Scientist: Which surface of the target, 2-hydroxychromene-2-carboxylate isomerase from Pseudomonas sp., does this 93-residue minibinder cover?

The target sequence is: MLLCRLLFLECLIVIVDFYFDFLSPFSYLANHRLSKLAQDYGFSIRYYAIDLARVKIAIGNVGPSNRDLIVKLDYLKVDLQRWAELYEIPLVFPANYNSRRMNTGLYYSGAMAQTGAYVNVVFNAVWGDGIAPDLESLPALVSEKLGWDRSAFEDFISSDAATERYDEQTHAAIERKVFGVPTMFLGDEMWWGNDRLFMLENAVGGAPVNGE

The starting binder is: SELYRRYLAALSRLSDERFEELEPVAAFLWYVHFGVGDNDTDDAARAQDYFARSSNAPDSDGALKRRYVAEALAVMARNNQEAVDDVVDEFTS

Here is the predicted structure of the unmutated complex.
């Protein structure tokens, strides 16, 4: 009876896979909305920090003409701020996009519940406060907020083990046909983009667990 | 390089305040090149490394930060000089 109850509960646990890169402002926006949806509908998030540059190489991404770039830059700044206003969160552009250390840092945090806290702390620092993701003092700030041993975290993110795990997860994402971030999966169903999260909400279906 | 010297001269004329306003815009131009446009991935990585060096340079060394950002701009200009020039002109005019 207890085993049947445990297996039944595991069958009822809905898991959404979330692929992101901390350099992505749209991943920052998606993390905010997805975290709220997880709370409201009672599903779990499985987090994957991946190398967007390597993903784009794998799909042979080619870009727009030079003439379009300034127009797109102005629009993307406005579009990002509109989403941030809708979500009622800050969005401050950092001075660089070197996200590798913080992405690999995901694989240091062992506990599932703390993995979400790590992702939130880093996105809020980088996109909420505009802190450069490779700032030398950022690992210490992250460790302090999460109650971690600073030197253990810093040693991990500079280790071959961290690099190997990060590269394996990026490779697995490419094999799963991830071509950009943010990307979310419910089972085999994929959505790409912050602006697709209303479709994911419909797919998780039913009444919110908390009545929100 | 000639592009590096040109951008460094432009950045050297900026007050510290104007330079600090320019830097995140230049970094966002890098993201737009990378995220929505075609980029030479080696040039993208090189430019991002220079932005990273600027971010980690001592805050008191504005001259070093300007040298790193000028290097990043020169690398990006190899792929889209017009866009880089437009960003620099926004802050130097």
């Amino acid at each position: 009876m207890l085993l049947c109850r445990l297996l039944f509960l595991e069958c009822l646990i809905v898991i959404v896979d979330f692929y992101f890169d901390f350099l992505s402002p749209f991943s920052y926006l998606a993390n905010h909305r997805l975290s709220k949806l997880a709370q409201d509908y009672g599903f779990s998030i499985r987090y994957y920090a991946i190398d967007l540059a390597r993903v784009k190489i794998a799909i042979g991404n080619v870009g727009p003409s030079n003439r379009d770039l300034i127009v797109k830059l102005d629009y993307l700044k406005v579009d990002l701020q509109r989403w941030a206003e809708l979500y009622e969160i800050p969005l401050v552009f950092p001075a660089n996009y070197n996200s590798r250390r913080m992405n690999t840092g995901l694989y240091y945090s062992g506990a599932m519940a703390q993995t979400g806290a790590y992702v939130n702390v880093v996105f809020n620092a980088v996109w909420g406060d505009g802190i450069a993701p490779d700032l030398e003092s950022l690992p210490a700030l992250v460790s302090e907020k999460l109650g971690w041993d600073r030197s253990a975290f810093e040693d991990f993110i500079s280790s071959d083990a961290a690099t190997e795990r990060y590269d394996e997860q990026t490779h697995a994402a490419i094999e799963r046909k991830v071509f950009g971030v943010p990307t979310m999966f419910l089972g085999d169903e994929m959505w790409w983009g912050n602006d697709r999260l209303f479709m994911l909400e419909n797919a998780v279906g039913g009444a919110p667990v908390n009545g929100e | 390089s000639e592009l590096y010297r040109r951008y460094l001269a432009a950045l050297s004329r900026l007050s510290d305040e104007r330079f600090e306003e320019l830097e995140p815009v230049a970094a966002f131009l890098w993201y737009v090149h990378f995220g929505v446009g075609d980029n030479d991935t080696d040039d993208a990585a090189r430019a991002q490394d220079y932005f990273a060096r600027s971010s980690n340079a001592p805050d008191s060394d504005g001259a070093l930060k300007r040298r790193y950002v000028a290097e990043a701009l020169a690398v990006m200009a190899r792929n889209n000089q017009e866009a880089v020039d437009d960003v620099v002109d926004e802050f130097t005019s």

Colleague: It covers a largely hydrophobic helical face, including target L69, L73, L76 and L80, and neighbouring loops around F93 to N98 and D134 to E136. The binder's second helix lays F28, W30, Y31 and V32 on this surface, while its third offers hydrogen bonds from Q48, S55 and N56. All structures and outcomes here are computed predictions, not assay measurements. Each candidate is compared with the template, the best design so far.

Scientist: What does N80Y do in a binder loop?

Colleague: Predicted binding is probably weaker, so the template stays. Tyrosine rests against target N66 as asparagine does, but elsewhere binder Q48 loses its hydrogen bond to the backbone of target Y97. The local contact offers no clear explanation.

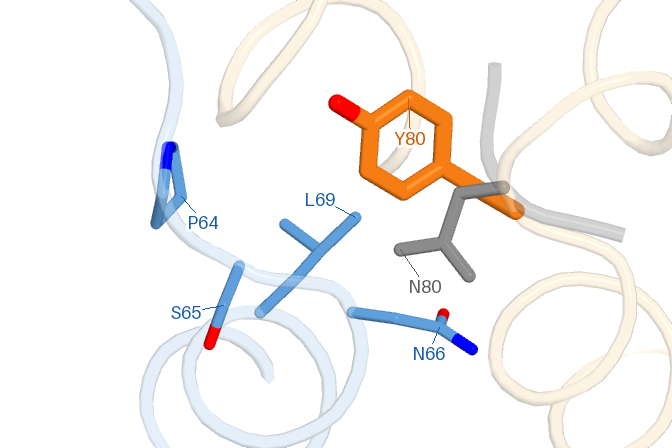
Binder N80Y near target P64, S65, N66 and L69, with the old side chain gray, the new one orange and target residues blue. The close-ups each come from a single predicted structure, whose polar contacts are dashed; the text counts only contacts that most of the models share.

Scientist: And A27G, G62P and N80D together?

Colleague: They are expected to hurt. Glycine nearly abandons alanine's contacts with target A95 and Y97, aspartate leaves target N66, and the binder shifts. Binder position 62 has no lasting contact either way. Both G27 and P62 could unsettle their helices, but no single mutation can be blamed.

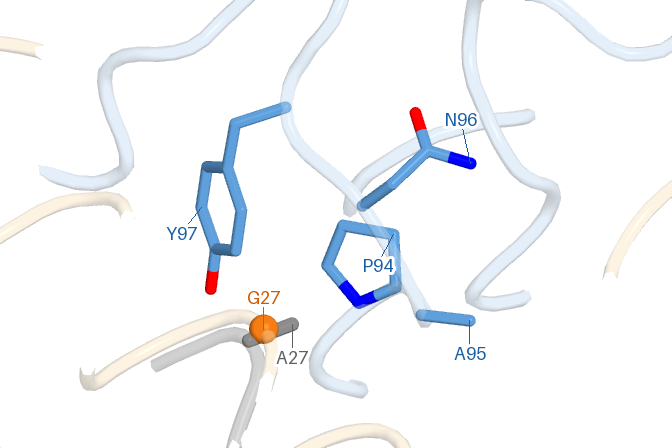
Binder A27G beside target P94 to Y97.

Scientist: How about N39G with A52S?

Colleague: Predicted binding is much stronger, and this candidate becomes the template. In the third helix, serine turns alanine's glancing contacts into hydrogen bonds with target N98 and D134. In the preceding loop, G39 bonds through its backbone to target N61, where asparagine has no regular partner. Binder G37 and D38 gain backbone bonds too, perhaps because glycine lets the loop bend more freely. Either mutation could supply the gain.

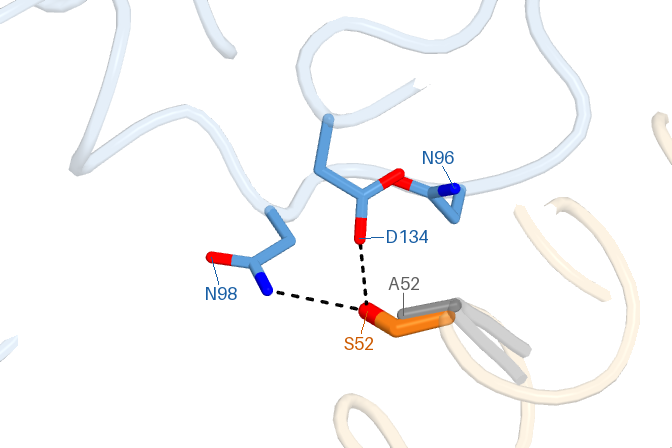
Binder A52S with target N96, N98 and D134.

Scientist: On that template, what follows from D38Q and N56T?

Colleague: Predicted binding is greatly reduced. Loop residue D38 reaches target N61 and P64 to N66, whereas glutamine holds only N61. In the third helix, threonine loses asparagine's hydrogen bonds to the backbone of target D134 and E136, plausibly for lack of reach. Two polar attachments suffer at once.

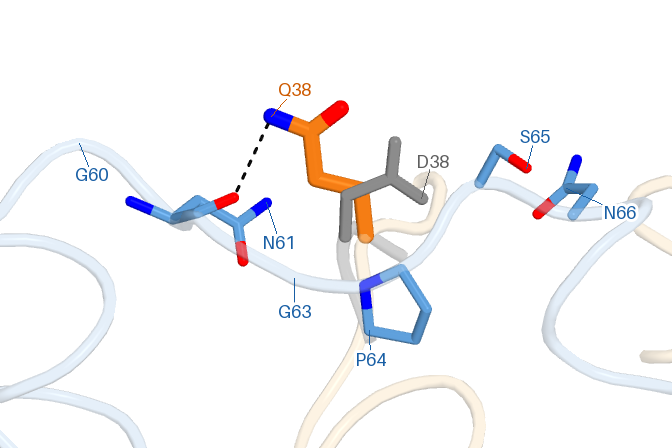
Binder D38Q near target N61 and G63 to N66.

Scientist: What about Y31W, Q48L and F51L?

Colleague: The combination is predicted to be severely damaging. In the template, Y31 nestles against target L23, P25 and Y97, Q48 bonds to the target Y97 backbone, and F51 meets target N96. The candidate cannot be placed reliably, so its contacts are unknown. Tryptophan may be too bulky, and leucine cannot replace an amide's hydrogen bond.

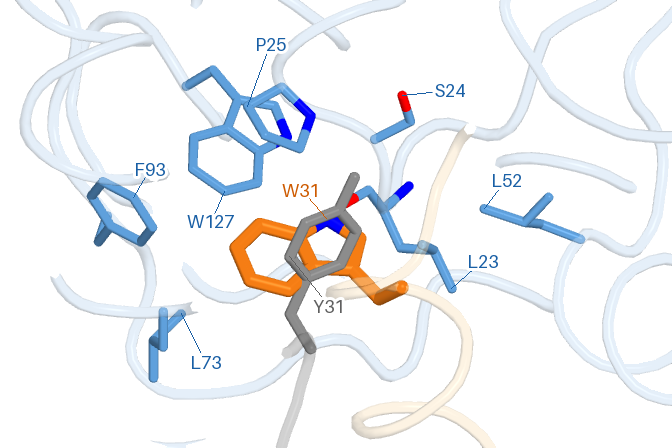
Binder Y31W with target L23, P25, F93 and W127.

Scientist: How do P24L and A83M fare?

Colleague: Predicted binding is weaker. In the second helix, leucine trades proline's contact with target F93 for P94 and A95. In the fifth, methionine touches target I70 just as alanine does. Leaving F93 may matter, though the binder loop around D38 also rearranges its bonds.

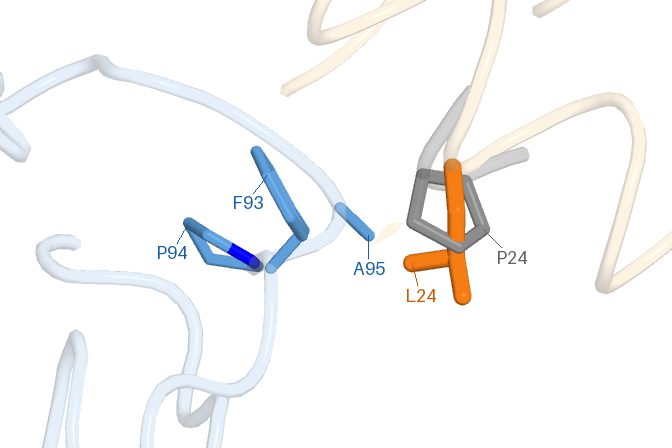
Binder P24L beside target F93, P94 and A95.

Scientist: And W30L alone?

Colleague: It is predicted to destabilize the complex sharply. Tryptophan lies against target Y97, while leucine finds no stable partner. The binder shifts, and its F28 loses target K77 and L80. The broad aromatic ring probably helps seat the whole helix.

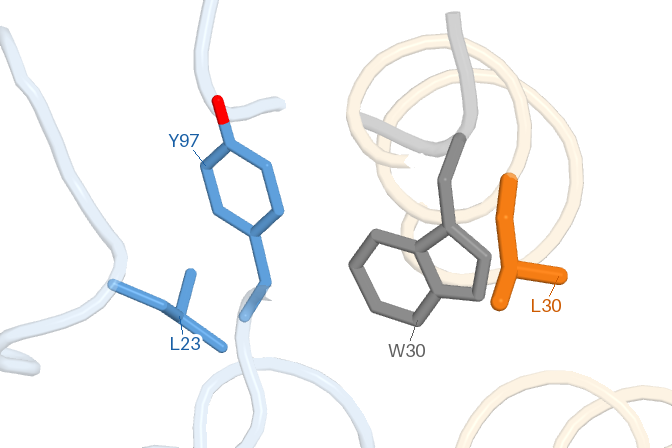
Binder W30L with target L23 and Y97.

Scientist: What does V36E do at the end of that helix?

Colleague: Predicted binding is essentially unchanged, and the template keeps valine. Its contact with target L69 disappears, and glutamate only grazes residues such as target K56 and P64. That valine contact therefore seems dispensable.

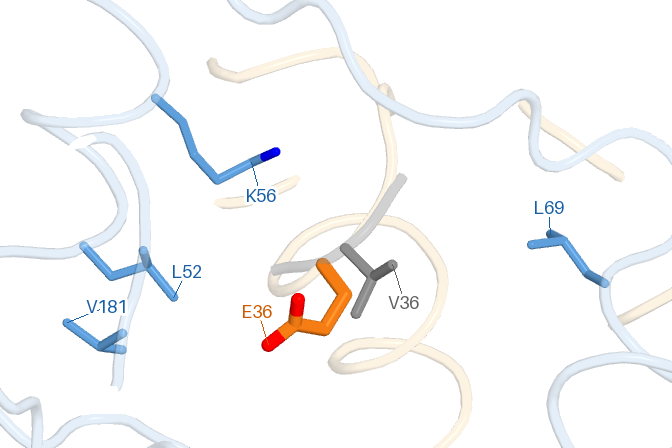
Binder V36E among target L52, K56, L69 and V181.

Scientist: What happens with P24W?

Colleague: It is expected to hurt badly. Proline sits against target F93, but with tryptophan no trustworthy arrangement emerges. A large, rigid ring may fit poorly here, although there are no contacts to confirm that.

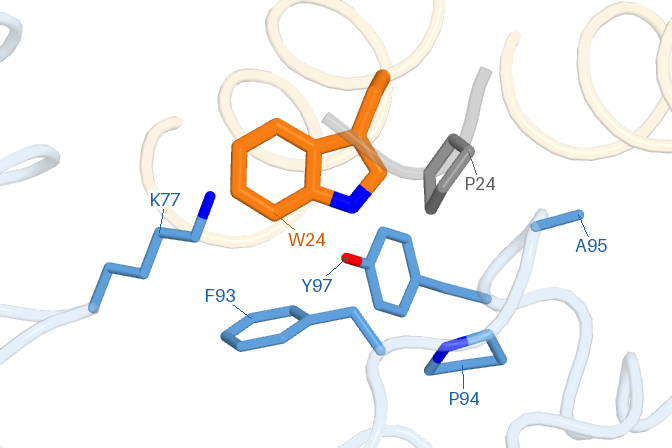
Binder P24W near target K77, F93, A95 and Y97.

Scientist: And V36Q with G39N?

Colleague: The pair is predicted to be tolerated, without displacing the template. Glutamine touches target G63 and P64 instead of L69, and restoring asparagine removes the backbone bond to target N61. This hints that S52 matters more than G39 in their joint gain, though glutamine could be compensating.

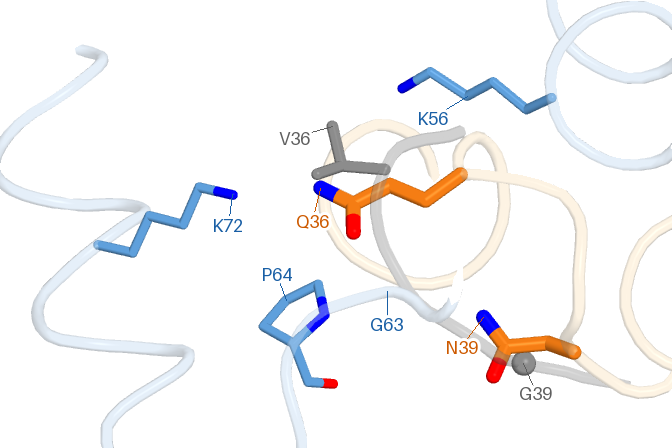
Binder V36Q and G39N near target K56, G63, P64 and K72, with the old binder overlaid on the new pose.

Scientist: What about P24R?

Colleague: Predicted binding is slightly improved, and R24 joins the template. In place of proline's packing against target F93, arginine hydrogen-bonds to the backbone of F93 and G130 and touches A95. A flexible side chain with a donor tip may suit these target loops better than leucine or tryptophan does.

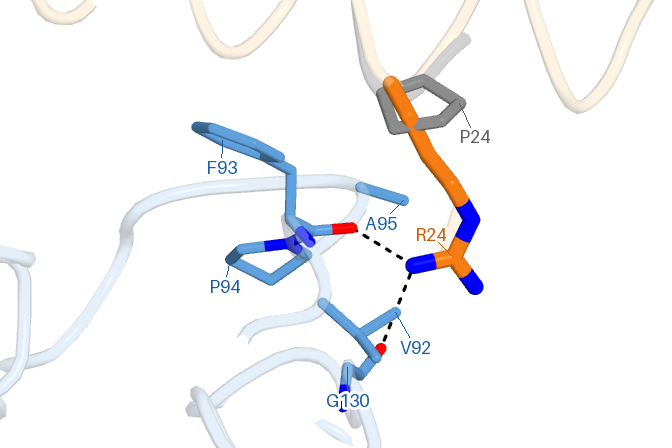
Binder P24R with target F93, A95 and G130.

Scientist: How does the candidate with Y31I and Q48Y compare?

Colleague: Its predicted binding is far weaker. There is no dependable placement to show what replaces tyrosine's packing against target L23, P25 and Y97, or glutamine's bond to the Y97 backbone. Both candidates altering these two binder positions fare poorly, but neither separates them.

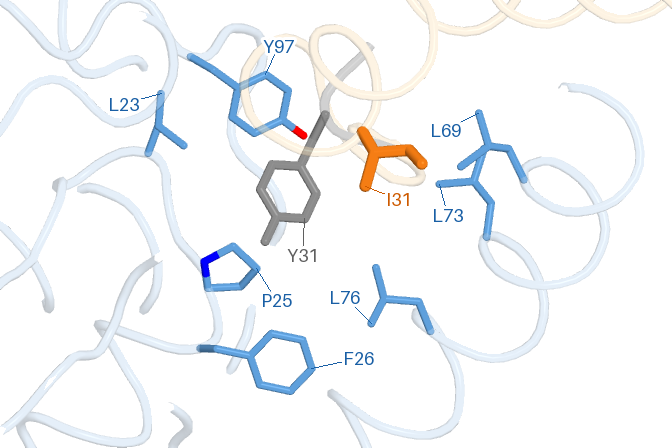
Binder Y31I among target L23, P25, F26 and Y97.

Scientist: And A27M, H33Q and N80Y?

Colleague: Together they are predicted to destabilize the complex greatly. In the template, A27 sits against target A95 and Y97, H33 meets target N66 and I70, and N80 only skims the surface. The new contacts are too uncertain to describe. Crowding by methionine in alanine's small space is one possibility.

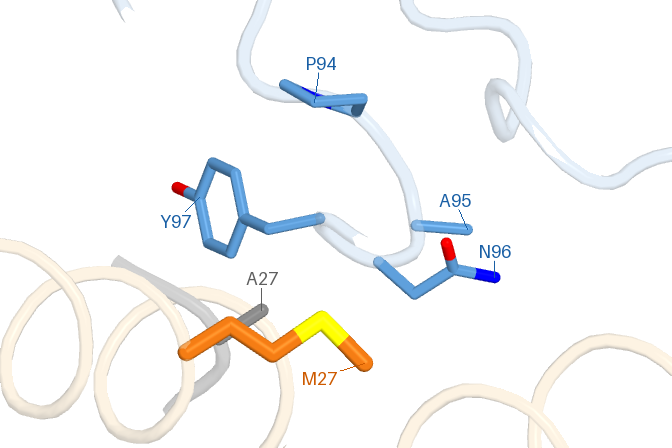
Binder A27M beside target P94 to Y97.

Scientist: What do H33M, V36M and T41M do?

Colleague: They are predicted to be advantageous, and all enter the template. M33 keeps histidine's partners, target N66 and I70. M36 reaches target F26 and L76 instead of L69. In the third helix, M41 retains threonine's contact with target I57 and adds A53, K56 and N61. Long, flexible, nonpolar side chains probably fill this surface better, though their separate shares are unknown.

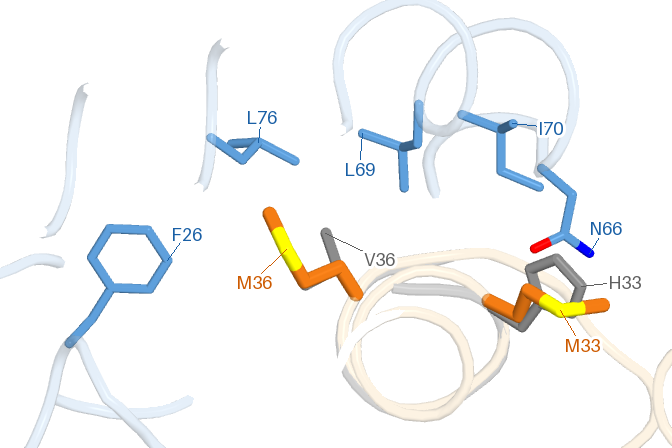
Binder V36M and H33M with target F26, N66, L69, I70 and L76.

Scientist: How about D38P in the loop?

Colleague: Predicted binding stays about level, so aspartate remains. Proline keeps the backbone bond to target N61 and leans on G63 and P64, while the bonds to P64 and N66 vanish. Aspartate thus looks replaceable, which casts suspicion on N56T in the earlier pair, although glutamine need not behave like proline.

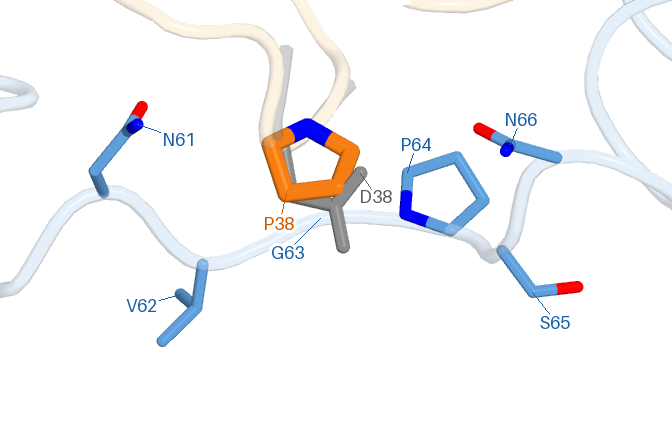
Binder D38P along target N61 to N66.

Scientist: What comes of F28Q, G39H and N56R?

Colleague: They are expected to hurt greatly. Glutamine hydrogen-bonds to target K77 but loses phenylalanine's contacts with L76 and L80. Histidine touches target G63 instead of bonding to N61. Arginine makes a salt bridge with target D134 in place of asparagine's bonds to the D134 and E136 backbone, and the binder shifts. The new polar contacts apparently cannot repay those losses.

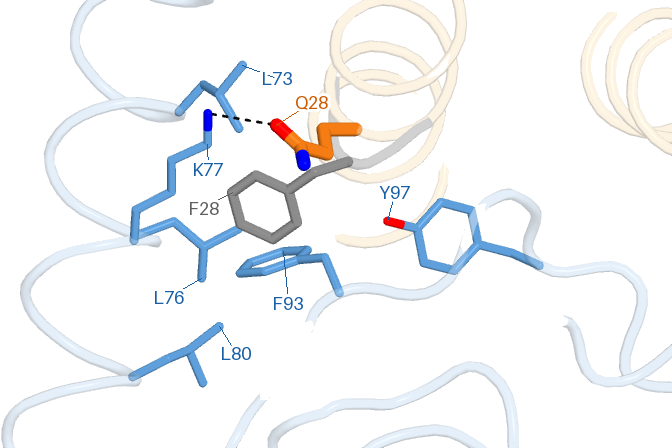
Binder F28Q among target L73, L76, K77, L80 and F93.

Scientist: And A27Y, F28W and Y31I?

Colleague: Predicted binding is sharply reduced. Y27 extends alanine's reach across target P94 to Y97, and W28 keeps phenylalanine's partners, both adding bonds to the target backbone. However, I31 leaves target L23, P25 and Y97 for W127, and binder E23 and R24 lose target A95. Added contacts may count for little when established ones go.

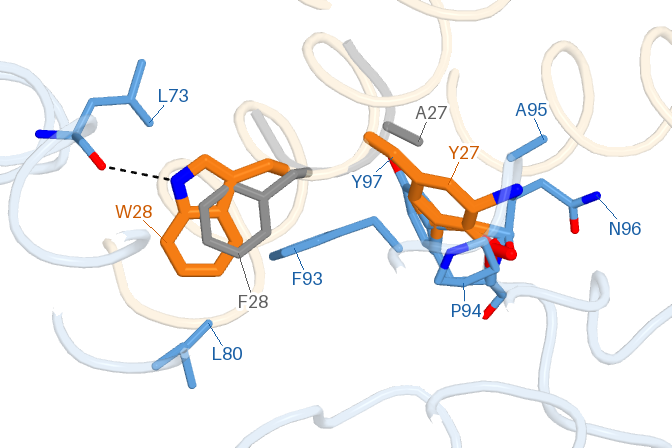
Binder F28W and A27Y with target L73, L80 and F93 to Y97.

Scientist: What about F28W with S55I?

Colleague: This pair is predicted to be tolerated, leaving the template as it is. Tryptophan preserves the hydrophobic packing, adds target P25 and bonds to the L73 backbone. Isoleucine exchanges serine's bond to target N96 for contacts with A95, A132 and L135. That points toward A27Y or Y31I as the trouble in the previous candidate.

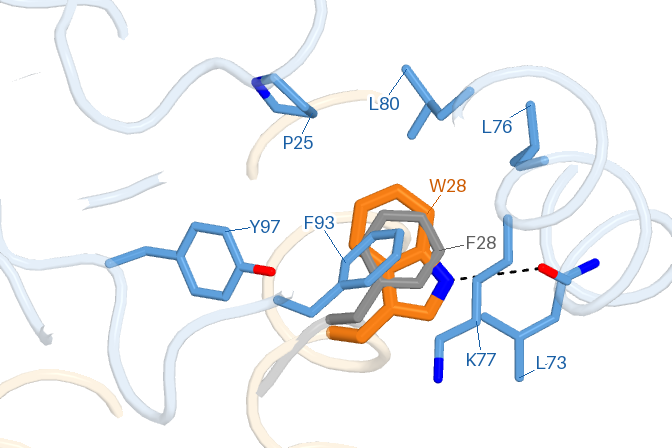
Binder F28W among target P25, L73, L76, L80 and F93.

Scientist: Which design is best overall?

Colleague: The template carrying P24R, H33M, V36M, N39G, T41M and A52S, whose predicted binding is far stronger than the starting binder's.

Its sequence is: SELYRRYLAALSRLSDERFEELERVAAFLWYVMFGMGDGDMDDAARAQDYFSRSSNAPDSDGALKRRYVAEALAVMARNNQEAVDDVVDEFTS

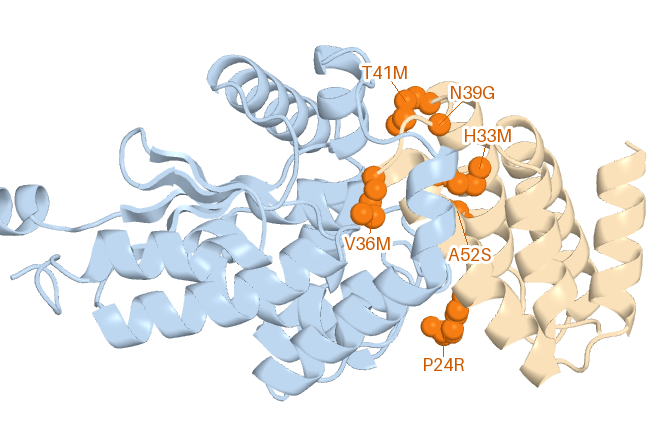
The final complex, with the target pale blue, the binder pale orange and side chains differing from the start as orange spheres.

Scientist: So what does this target want from a binder?

Colleague: The predictions favor an aromatic core on the binder's second helix: phenylalanine or tryptophan at 28 against the target's leucines and F93, W30 against target Y97, and Y31 against target L23 and P25. Only W30 has its importance isolated by a single mutation. Around that core, they favor small A27, methionines at 33, 36 and 41 as a group, and, slightly, arginine at 24.

On the third helix, they favor hydrogen-bonding side chains: Q48 for the backbone of target Y97 and N98, S52 for target N98 and D134, and N56 for the backbone of target D134 and E136. Binder positions 36, 38 and 55 appear more forgiving.

The predictions argue against leucine at binder position 30, tryptophan at 24 and probably tyrosine at 80. With less certainty about the individual culprits, they also disfavor combinations that resize A27, make position 28 polar, or replace Y31, Q48 or N56.